Researcher: What chemical problem does this site on the Asgard group YCII-related domain-containing protein pose for a nanobody?

The target sequence is: METQSFVIMLRPANDYGTEGTEEKVSEHFKYLQSLLKDGTLTMAGRFSEVLIGLTMIEAKSREAALEIMRNDPAVKSGIFHAELYPWRIALKAE

The starting nanobody is: EVQLLESGGGLVQPGGSLRLSCAASGFDISDYYMYWVRQAPGKGPEWVSTINPERGKTYYADSVKGRFTISRDNSKNTLYLQMNSLRAEDTAVYYCAKWGDENPDYWYLYRGQGTLVTVSS

Folding the sequences together gives this model.
Amino acid sequence: METQSFVIMLRPANDYGTEGTEEKVSEHFKYLQSLLKDGTLTMAGRFSEVLIGLTMIEAKSREAALEIMRNDPAVKSGIFHAELYPWRIALKAE
Amino acid sequence: EVQLLESGGGLVQPGGSLRLSCAASGFDISDYYMYWVRQAPGKGPEWVSTINPERGKTYYADSVKGRFTISRDNSKNTLYLQMNSLRAEDTAVYYCAKWGDENPDYWYLYRGQGTLVTVSS
């Protein structure tokens, strides 16, 4: 079963900072850990200079990748805004 | 305990200037990337400016470049934002911010209560 590579860009959204934000960030991190464990997530981090997080995933299709993005607790709750981009990996260190 | 306290906001006419301050406690601002973020009513947070921990290199959003200057005074553990040539679209609550250190807080953006800047034409 072949997969495609996608990048999800995350940034704080309108509801960031409201009551419950810290809990939702914790839930978001656990969600990413589960994706890492099952091989879906290959890498995640944040930019140092701007308020953007990146998560790199493998999915069967764009629609599957969108579902992964939309199921993120932080996206569902509105504390993060997310955008999905397909990308082609040219180089990767071993 | 991380605490950030913004001050210096107020009402200003277009073309005016304000200097915002952010008093930090519970950590040393010289060790962290520090940010200014603003949020206009009904809109999401917008990144404004960053100062890096090492040599104090500064970064700005295109919308504020040339008008705003981020700086810090490490001896007072205080971050500043000098805002010149203010425009109506700069109206927002301004927050200083930093990321958490390690899991699970690594992805959490600490910020203060904010200080309101109103630019009235």

Modeller: It mixes greasy side chains, such as Phe29 and Leu51, with charged ones: Glu22, Arg46 and Glu49. A binder has to cover the former without leaving the latter buried and unpaired. All structures and binding effects here are predictions from modelled interfaces, not measurements. Numbering runs sequentially along each chain, not by an antibody scheme.

Researcher: The starting design is our reference. What does Asn103→Glu/Asp105→Tyr do in CDR3?

Modeller: Asn103 lies against target Phe29, while Asp105 has no steady partner. The variant is expected to be a stronger binder and becomes the reference. Glu103 keeps Phe29, Tyr105 reaches target Glu22, and binder Pro104 settles against target Ser26 and Phe29. Removing a negative charge near Glu22 may help, though neither substitution is isolated.

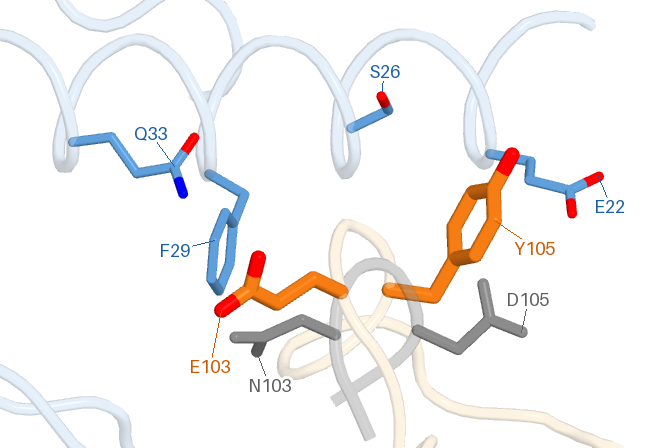
Asn103→Glu/Asp105→Tyr, with old side chains gray, new ones orange, and target Glu22, Ser26 and Phe29 blue. The close-ups each come from a single predicted structure, whose polar contacts are dashed; the discussion ignores those that don't recur across predictions.

Researcher: And Pro104→Thr, at that contact with target Ser26 and Phe29?

Modeller: A weaker binder is expected. Threonine touches both residues, but binder Trp107 loses a hydrogen bond to the target's Gly45 backbone. Proline's rigidity may help shape the loop.

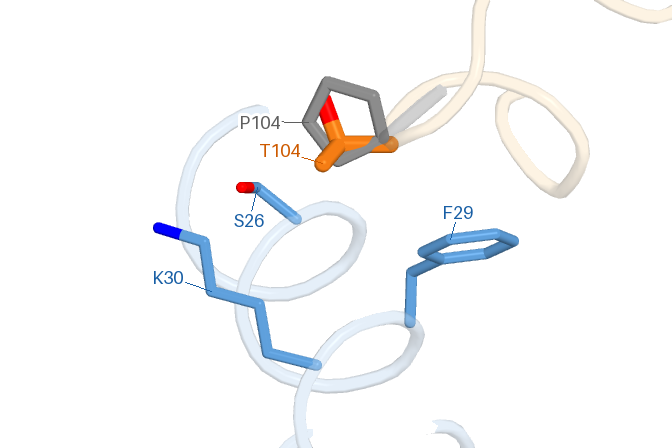
Pro104→Thr beside target Ser26, Phe29 and Lys30.

Researcher: What about Tyr108→Lys/Leu109→Ile, further along CDR3?

Modeller: Tyr108 covers Thr21, Glu22 and Val25 on a target helix. Leu109 touches target Tyr16 and Leu51, and its backbone hydrogen-bonds to Tyr16. This pair is expected to give a much weaker binder. No reliable bound arrangement emerges, so contacts cannot explain why.

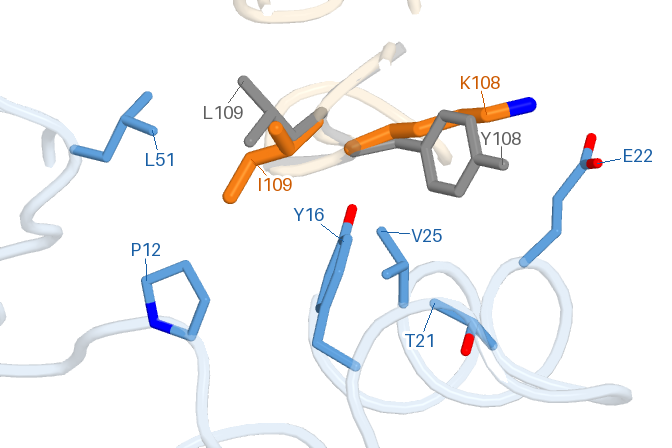
Tyr108→Lys/Leu109→Ile with target Tyr16, Glu22, Val25 and Leu51.

Researcher: How does Trp99→Glu/Tyr106→Arg fare?

Modeller: Both original CDR3 residues rest against target Arg46, with Trp99 also touching target Leu51 and Tyr106 target Phe29. The prediction is a far weaker binder. Glu99 forms a salt bridge with Arg46 and Arg106 keeps a backbone hydrogen bond to it, but the packing of both rings is gone. A charge pair apparently cannot replace that cover.

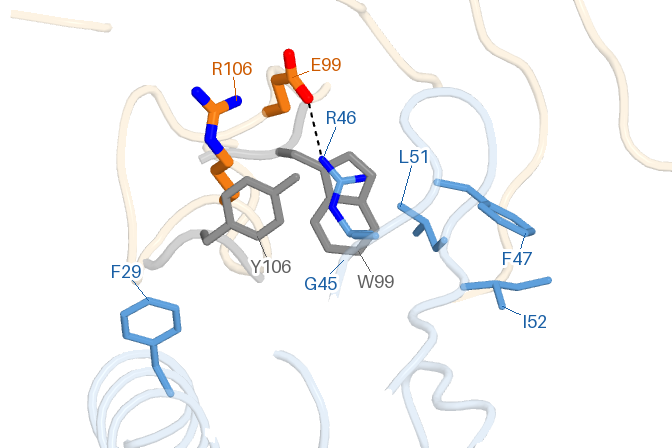
Trp99→Glu/Tyr106→Arg around target Phe29, Arg46 and Leu51.

Researcher: And Tyr108→Lys/Leu109→Thr?

Modeller: This again replaces the residues facing the target helix and Tyr16. It too is expected to be a much weaker binder, with no dependable placement. The shared Lys108 is a suspect, but both steps also remove Leu109.

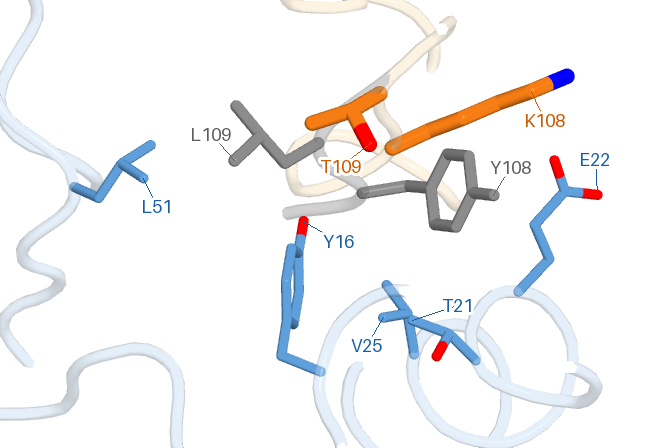
Tyr108→Lys/Leu109→Thr with target Tyr16, Thr21, Glu22 and Val25.

Researcher: What happens with Glu103→Tyr/Tyr105→Arg?

Modeller: Glu103 touches target Phe29, and Tyr105 target Glu22. The result is expected to be a weaker binder. Both contacts persist, and Arg105 adds a salt bridge to Glu22, but binder Pro104 loses its hold on the helix. The loop probably seats less well.

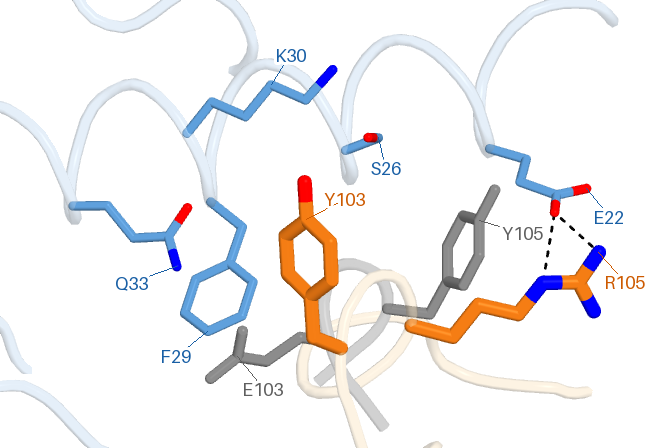
Glu103→Tyr/Tyr105→Arg near target Glu22, Ser26 and Phe29.

Researcher: What about Tyr35→Thr, in CDR1?

Modeller: Tyr35 hydrogen-bonds to the target's Ser48 backbone and touches its Leu51. Threonine is expected to make a weaker binder. It only grazes target Glu49, and seems too short to reach either former partner.

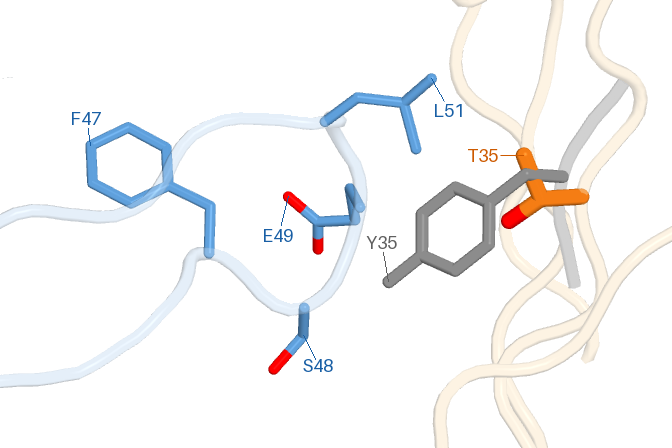
Tyr35→Thr beside target Ser48, Glu49 and Leu51.

Researcher: And Tyr105→His/Tyr106→Trp?

Modeller: Tyr105 meets target Glu22, while Tyr106 spans target Phe29 and Arg46. This step yields a predicted weaker binder. His105 adds a hydrogen bond to Glu22 and Trp106 extends onto target Gly45, but binder Trp107 loses its bond to the Gly45 backbone. The larger ring may disturb its neighbour.

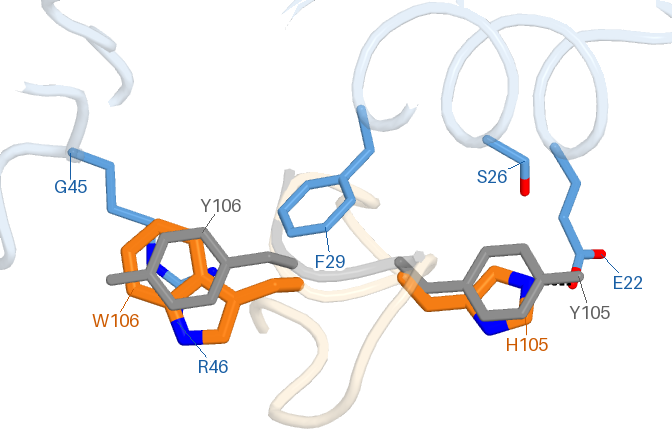
Tyr105→His/Tyr106→Trp with target Glu22, Phe29, Gly45 and Arg46.

Researcher: What does Gly100→Thr/Leu109→Val do?

Modeller: Both original residues make backbone hydrogen bonds, Gly100 to target Arg46 and Leu109 to target Tyr16. A much weaker binder is expected, and its position on the target is uncertain. Every replacement for Leu109 so far branches next to the backbone, which might matter, but none comes alone.

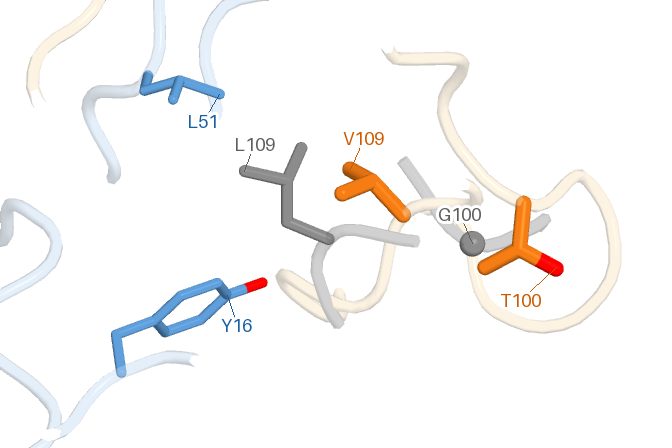
Gly100→Thr/Leu109→Val with target Tyr16 and Leu51.

Researcher: And Tyr33→Val/Gly100→Lys?

Modeller: Tyr33, in CDR1, leans on target Ser48, and Gly100 has that bond to Arg46. This combination is expected to be a stronger binder, and both substitutions enter the reference. Val33 only brushes Ser48, but Lys100 forms a salt bridge with target Glu22, and binder Asp101 forms one with target Arg46. Charge matching plausibly contributes, although the substitutions cannot be credited separately.

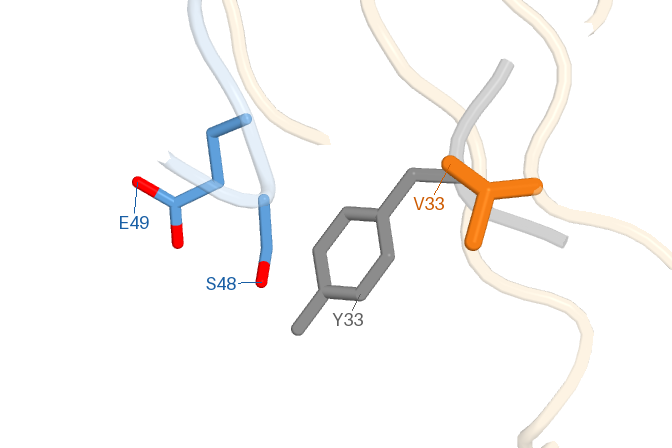
Tyr33→Val beside target Ser48 and Glu49.

Researcher: How about Arg55→Lys/Trp99→Leu?

Modeller: Arg55, in CDR2, makes no lasting contact, whereas Trp99 covers target Arg46 and Leu51. The variant is predicted to be a far weaker binder, without a trustworthy pose. Given those roles, losing tryptophan is the likelier cause.

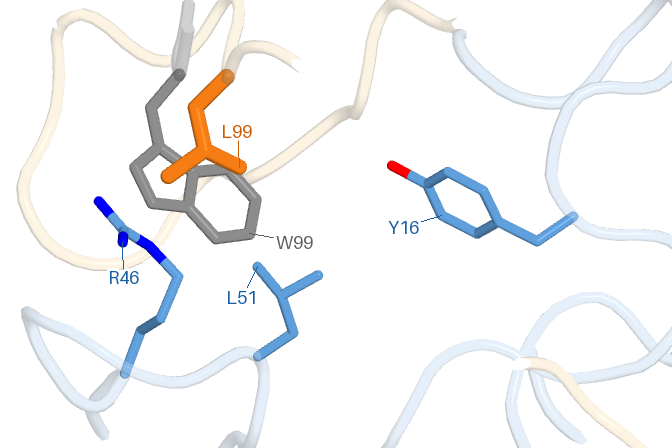
Trp99→Leu among target Tyr16, Arg46 and Leu51.

Researcher: What about Trp99→Leu/Tyr106→Ser?

Modeller: This replaces both of those rings lying against target Arg46. Again, a much weaker binder is expected. The complex is too uncertain to read, though smaller side chains would presumably cover less of Arg46.

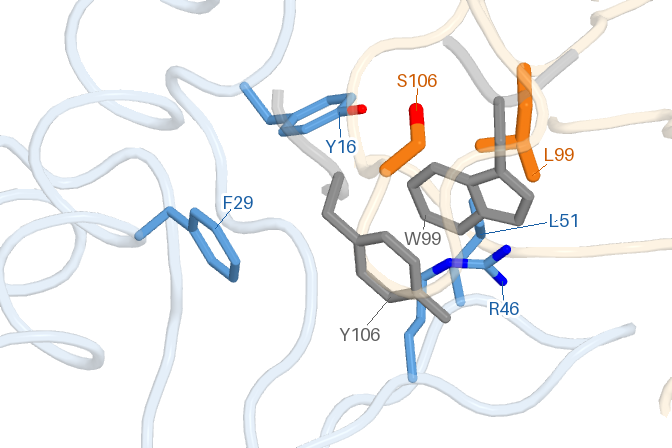
Trp99→Leu/Tyr106→Ser with target Phe29, Arg46 and Leu51.

Researcher: And Trp99→Tyr/Glu103→Gly?

Modeller: Trp99 contacts target Arg46 and Leu51, and Glu103 target Phe29. The expectation is a weaker binder. Tyr99 retains both partners, while Gly103 hardly reaches Phe29. The setback is milder than in the steps with glutamate or leucine at 99, suggesting that a ring helps, though the accompanying substitutions differ.

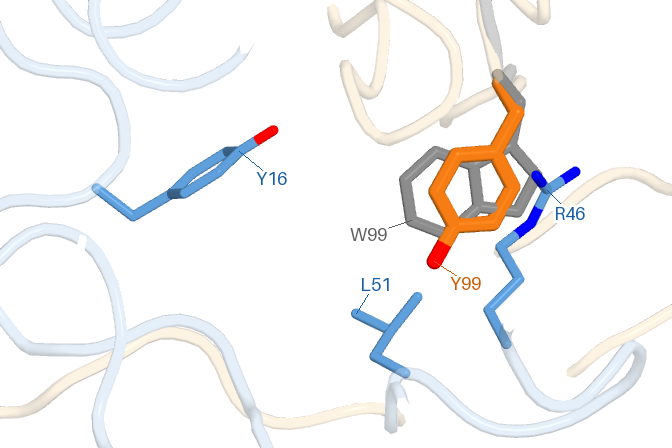
Trp99→Tyr among target Tyr16, Arg46 and Leu51.

Researcher: What follows from Tyr59→Lys/Tyr108→Asn?

Modeller: Tyr59, in CDR2, rests on target Glu49, and Tyr108 on target Thr21, Glu22 and Val25. Together the substitutions are expected to make a much weaker binder. Lys59 gains a salt bridge to Glu49, but Asn108 keeps only Val25, and binder Asp101 loses its bridge to Arg46. Uncovering the helix may outweigh the new pairing.

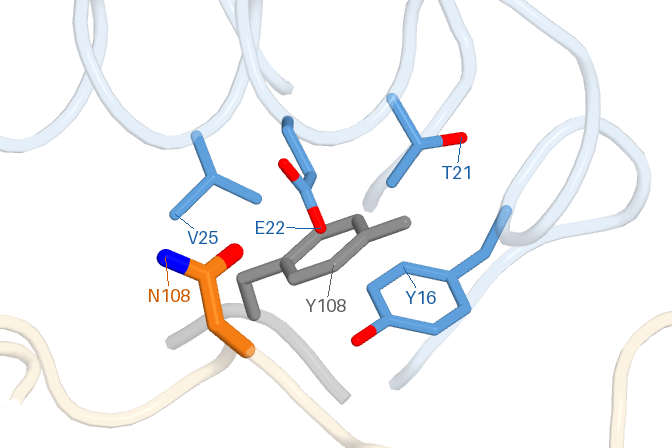
Tyr108→Asn near target Thr21, Glu22 and Val25.

Researcher: And Asp101→Trp alone?

Modeller: In the reference, Asp101 pairs with target Arg46. A far weaker binder is predicted. Trp101 offers Arg46 only a backbone hydrogen bond, which suggests that the negative charge matters here, although added bulk could also hurt.

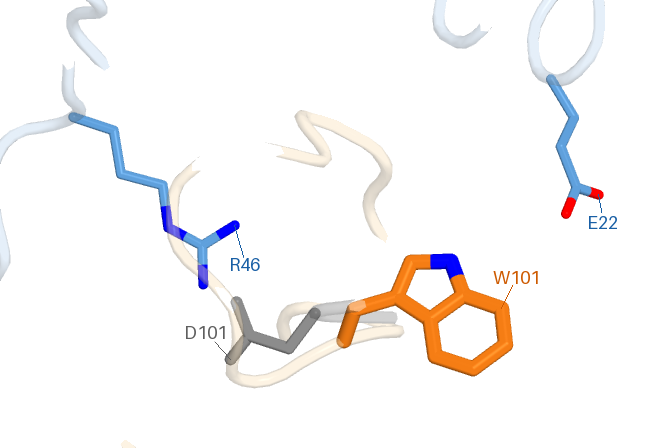
Asp101→Trp with target Glu22 and Arg46.

Researcher: What about Glu103→Leu?

Modeller: Glu103 sits against target Phe29. With leucine, the design is expected to be a much weaker binder. Leu103 leaves Phe29 and merely skims target Arg46. Although leucine looks a natural partner for phenylalanine, the loop may rearrange; the contacts do not fully explain so large a loss.

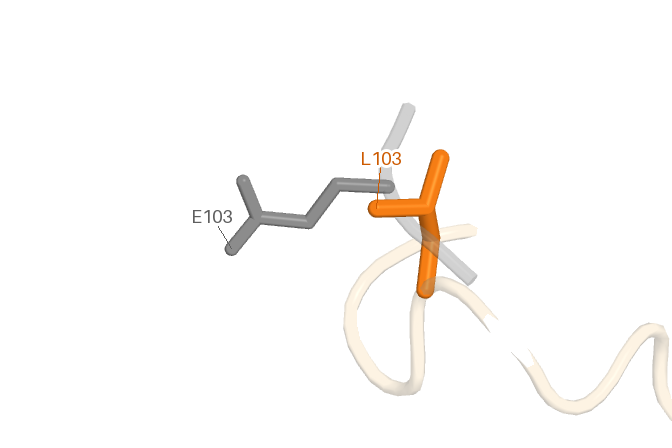
Glu103→Leu, with the old binder laid onto the new pose and no target residue close enough to draw.

Researcher: And Tyr35→Met?

Modeller: In this reference, Tyr35 bonds to the target's Ser48 backbone and touches its Glu49, but no longer Leu51. Methionine is expected to give a stronger binder, which becomes the reference. Met35 reaches Leu51, and binder Trp99 takes up a hydrogen bond to the Ser48 backbone. A long, flexible, nonpolar chain probably fits here better than bulky tyrosine or short threonine.

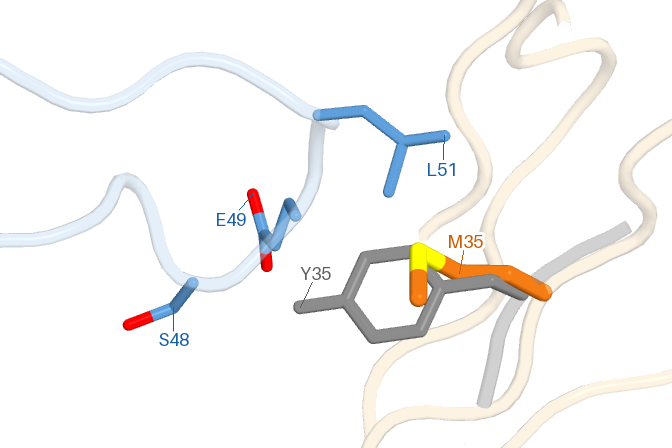
Tyr35→Met beside target Ser48, Glu49 and Leu51.

Researcher: What does Trp99→Ile/Leu109→Ala do?

Modeller: Trp99 now engages target Arg46, Ser48 and Leu51, while Leu109 bonds through its backbone to target Tyr16. This variant is expected to be a much weaker binder and cannot be placed reliably. Isoleucine lacks tryptophan's ring and side-chain hydrogen-bond donor, a plausible cost, but Ala109 may contribute.

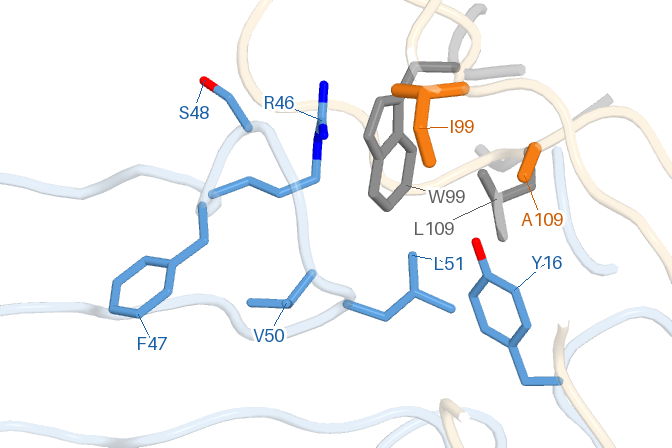
Trp99→Ile/Leu109→Ala with target Tyr16, Arg46, Ser48 and Leu51.

Researcher: Which design ranks highest overall?

Modeller: The one carrying Tyr33→Val/Tyr35→Met/Gly100→Lys/Asn103→Glu/Asp105→Tyr. It is expected to be a much stronger binder than the start, and its interface is modelled with confidence.

Its sequence is: EVQLLESGGGLVQPGGSLRLSCAASGFDISDYVMMWVRQAPGKGPEWVSTINPERGKTYYADSVKGRFTISRDNSKNTLYLQMNSLRAEDTAVYYCAKWKDEEPYYWYLYRGQGTLVTVSS

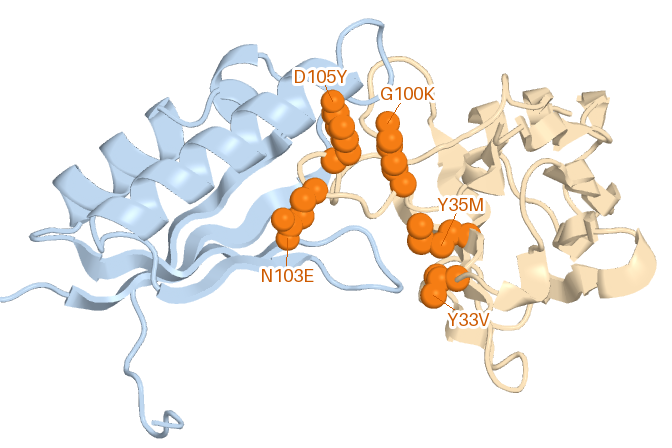
The whole final complex, with the target pale blue, the binder pale orange and side chains that differ from the start as orange spheres.

Researcher: So what does this target want from a binder?

Modeller: The predictions favor a CDR3 that combines aromatic cover with well-placed charges. Binder Trp99 and Tyr106 lie against target Arg46 while Asp101 pairs with it. Likewise, binder Tyr105 and Tyr108 lie against target Glu22 while Lys100 pairs with it. Glutamate at 103 and proline at 104 are preferred beside target Phe29, and methionine at 35 beside target Leu51. Single substitutions support the choices at 35, 101, 103 and 104; the others rest on paired changes.

Binder Trp107 sits among target Leu10, Val25, Ile52 and Phe80, and the framework's Val37 and Trp47 meet target Leu51, though no step varies these. The predictions argue against removing the rings at 99, 106 and 108, shortening 35 to threonine, or replacing Asp101 and probably Leu109. They also disfavor trading packing for charge: every step that puts a salt-bridging residue in place of an aromatic one is expected to give a weaker binder.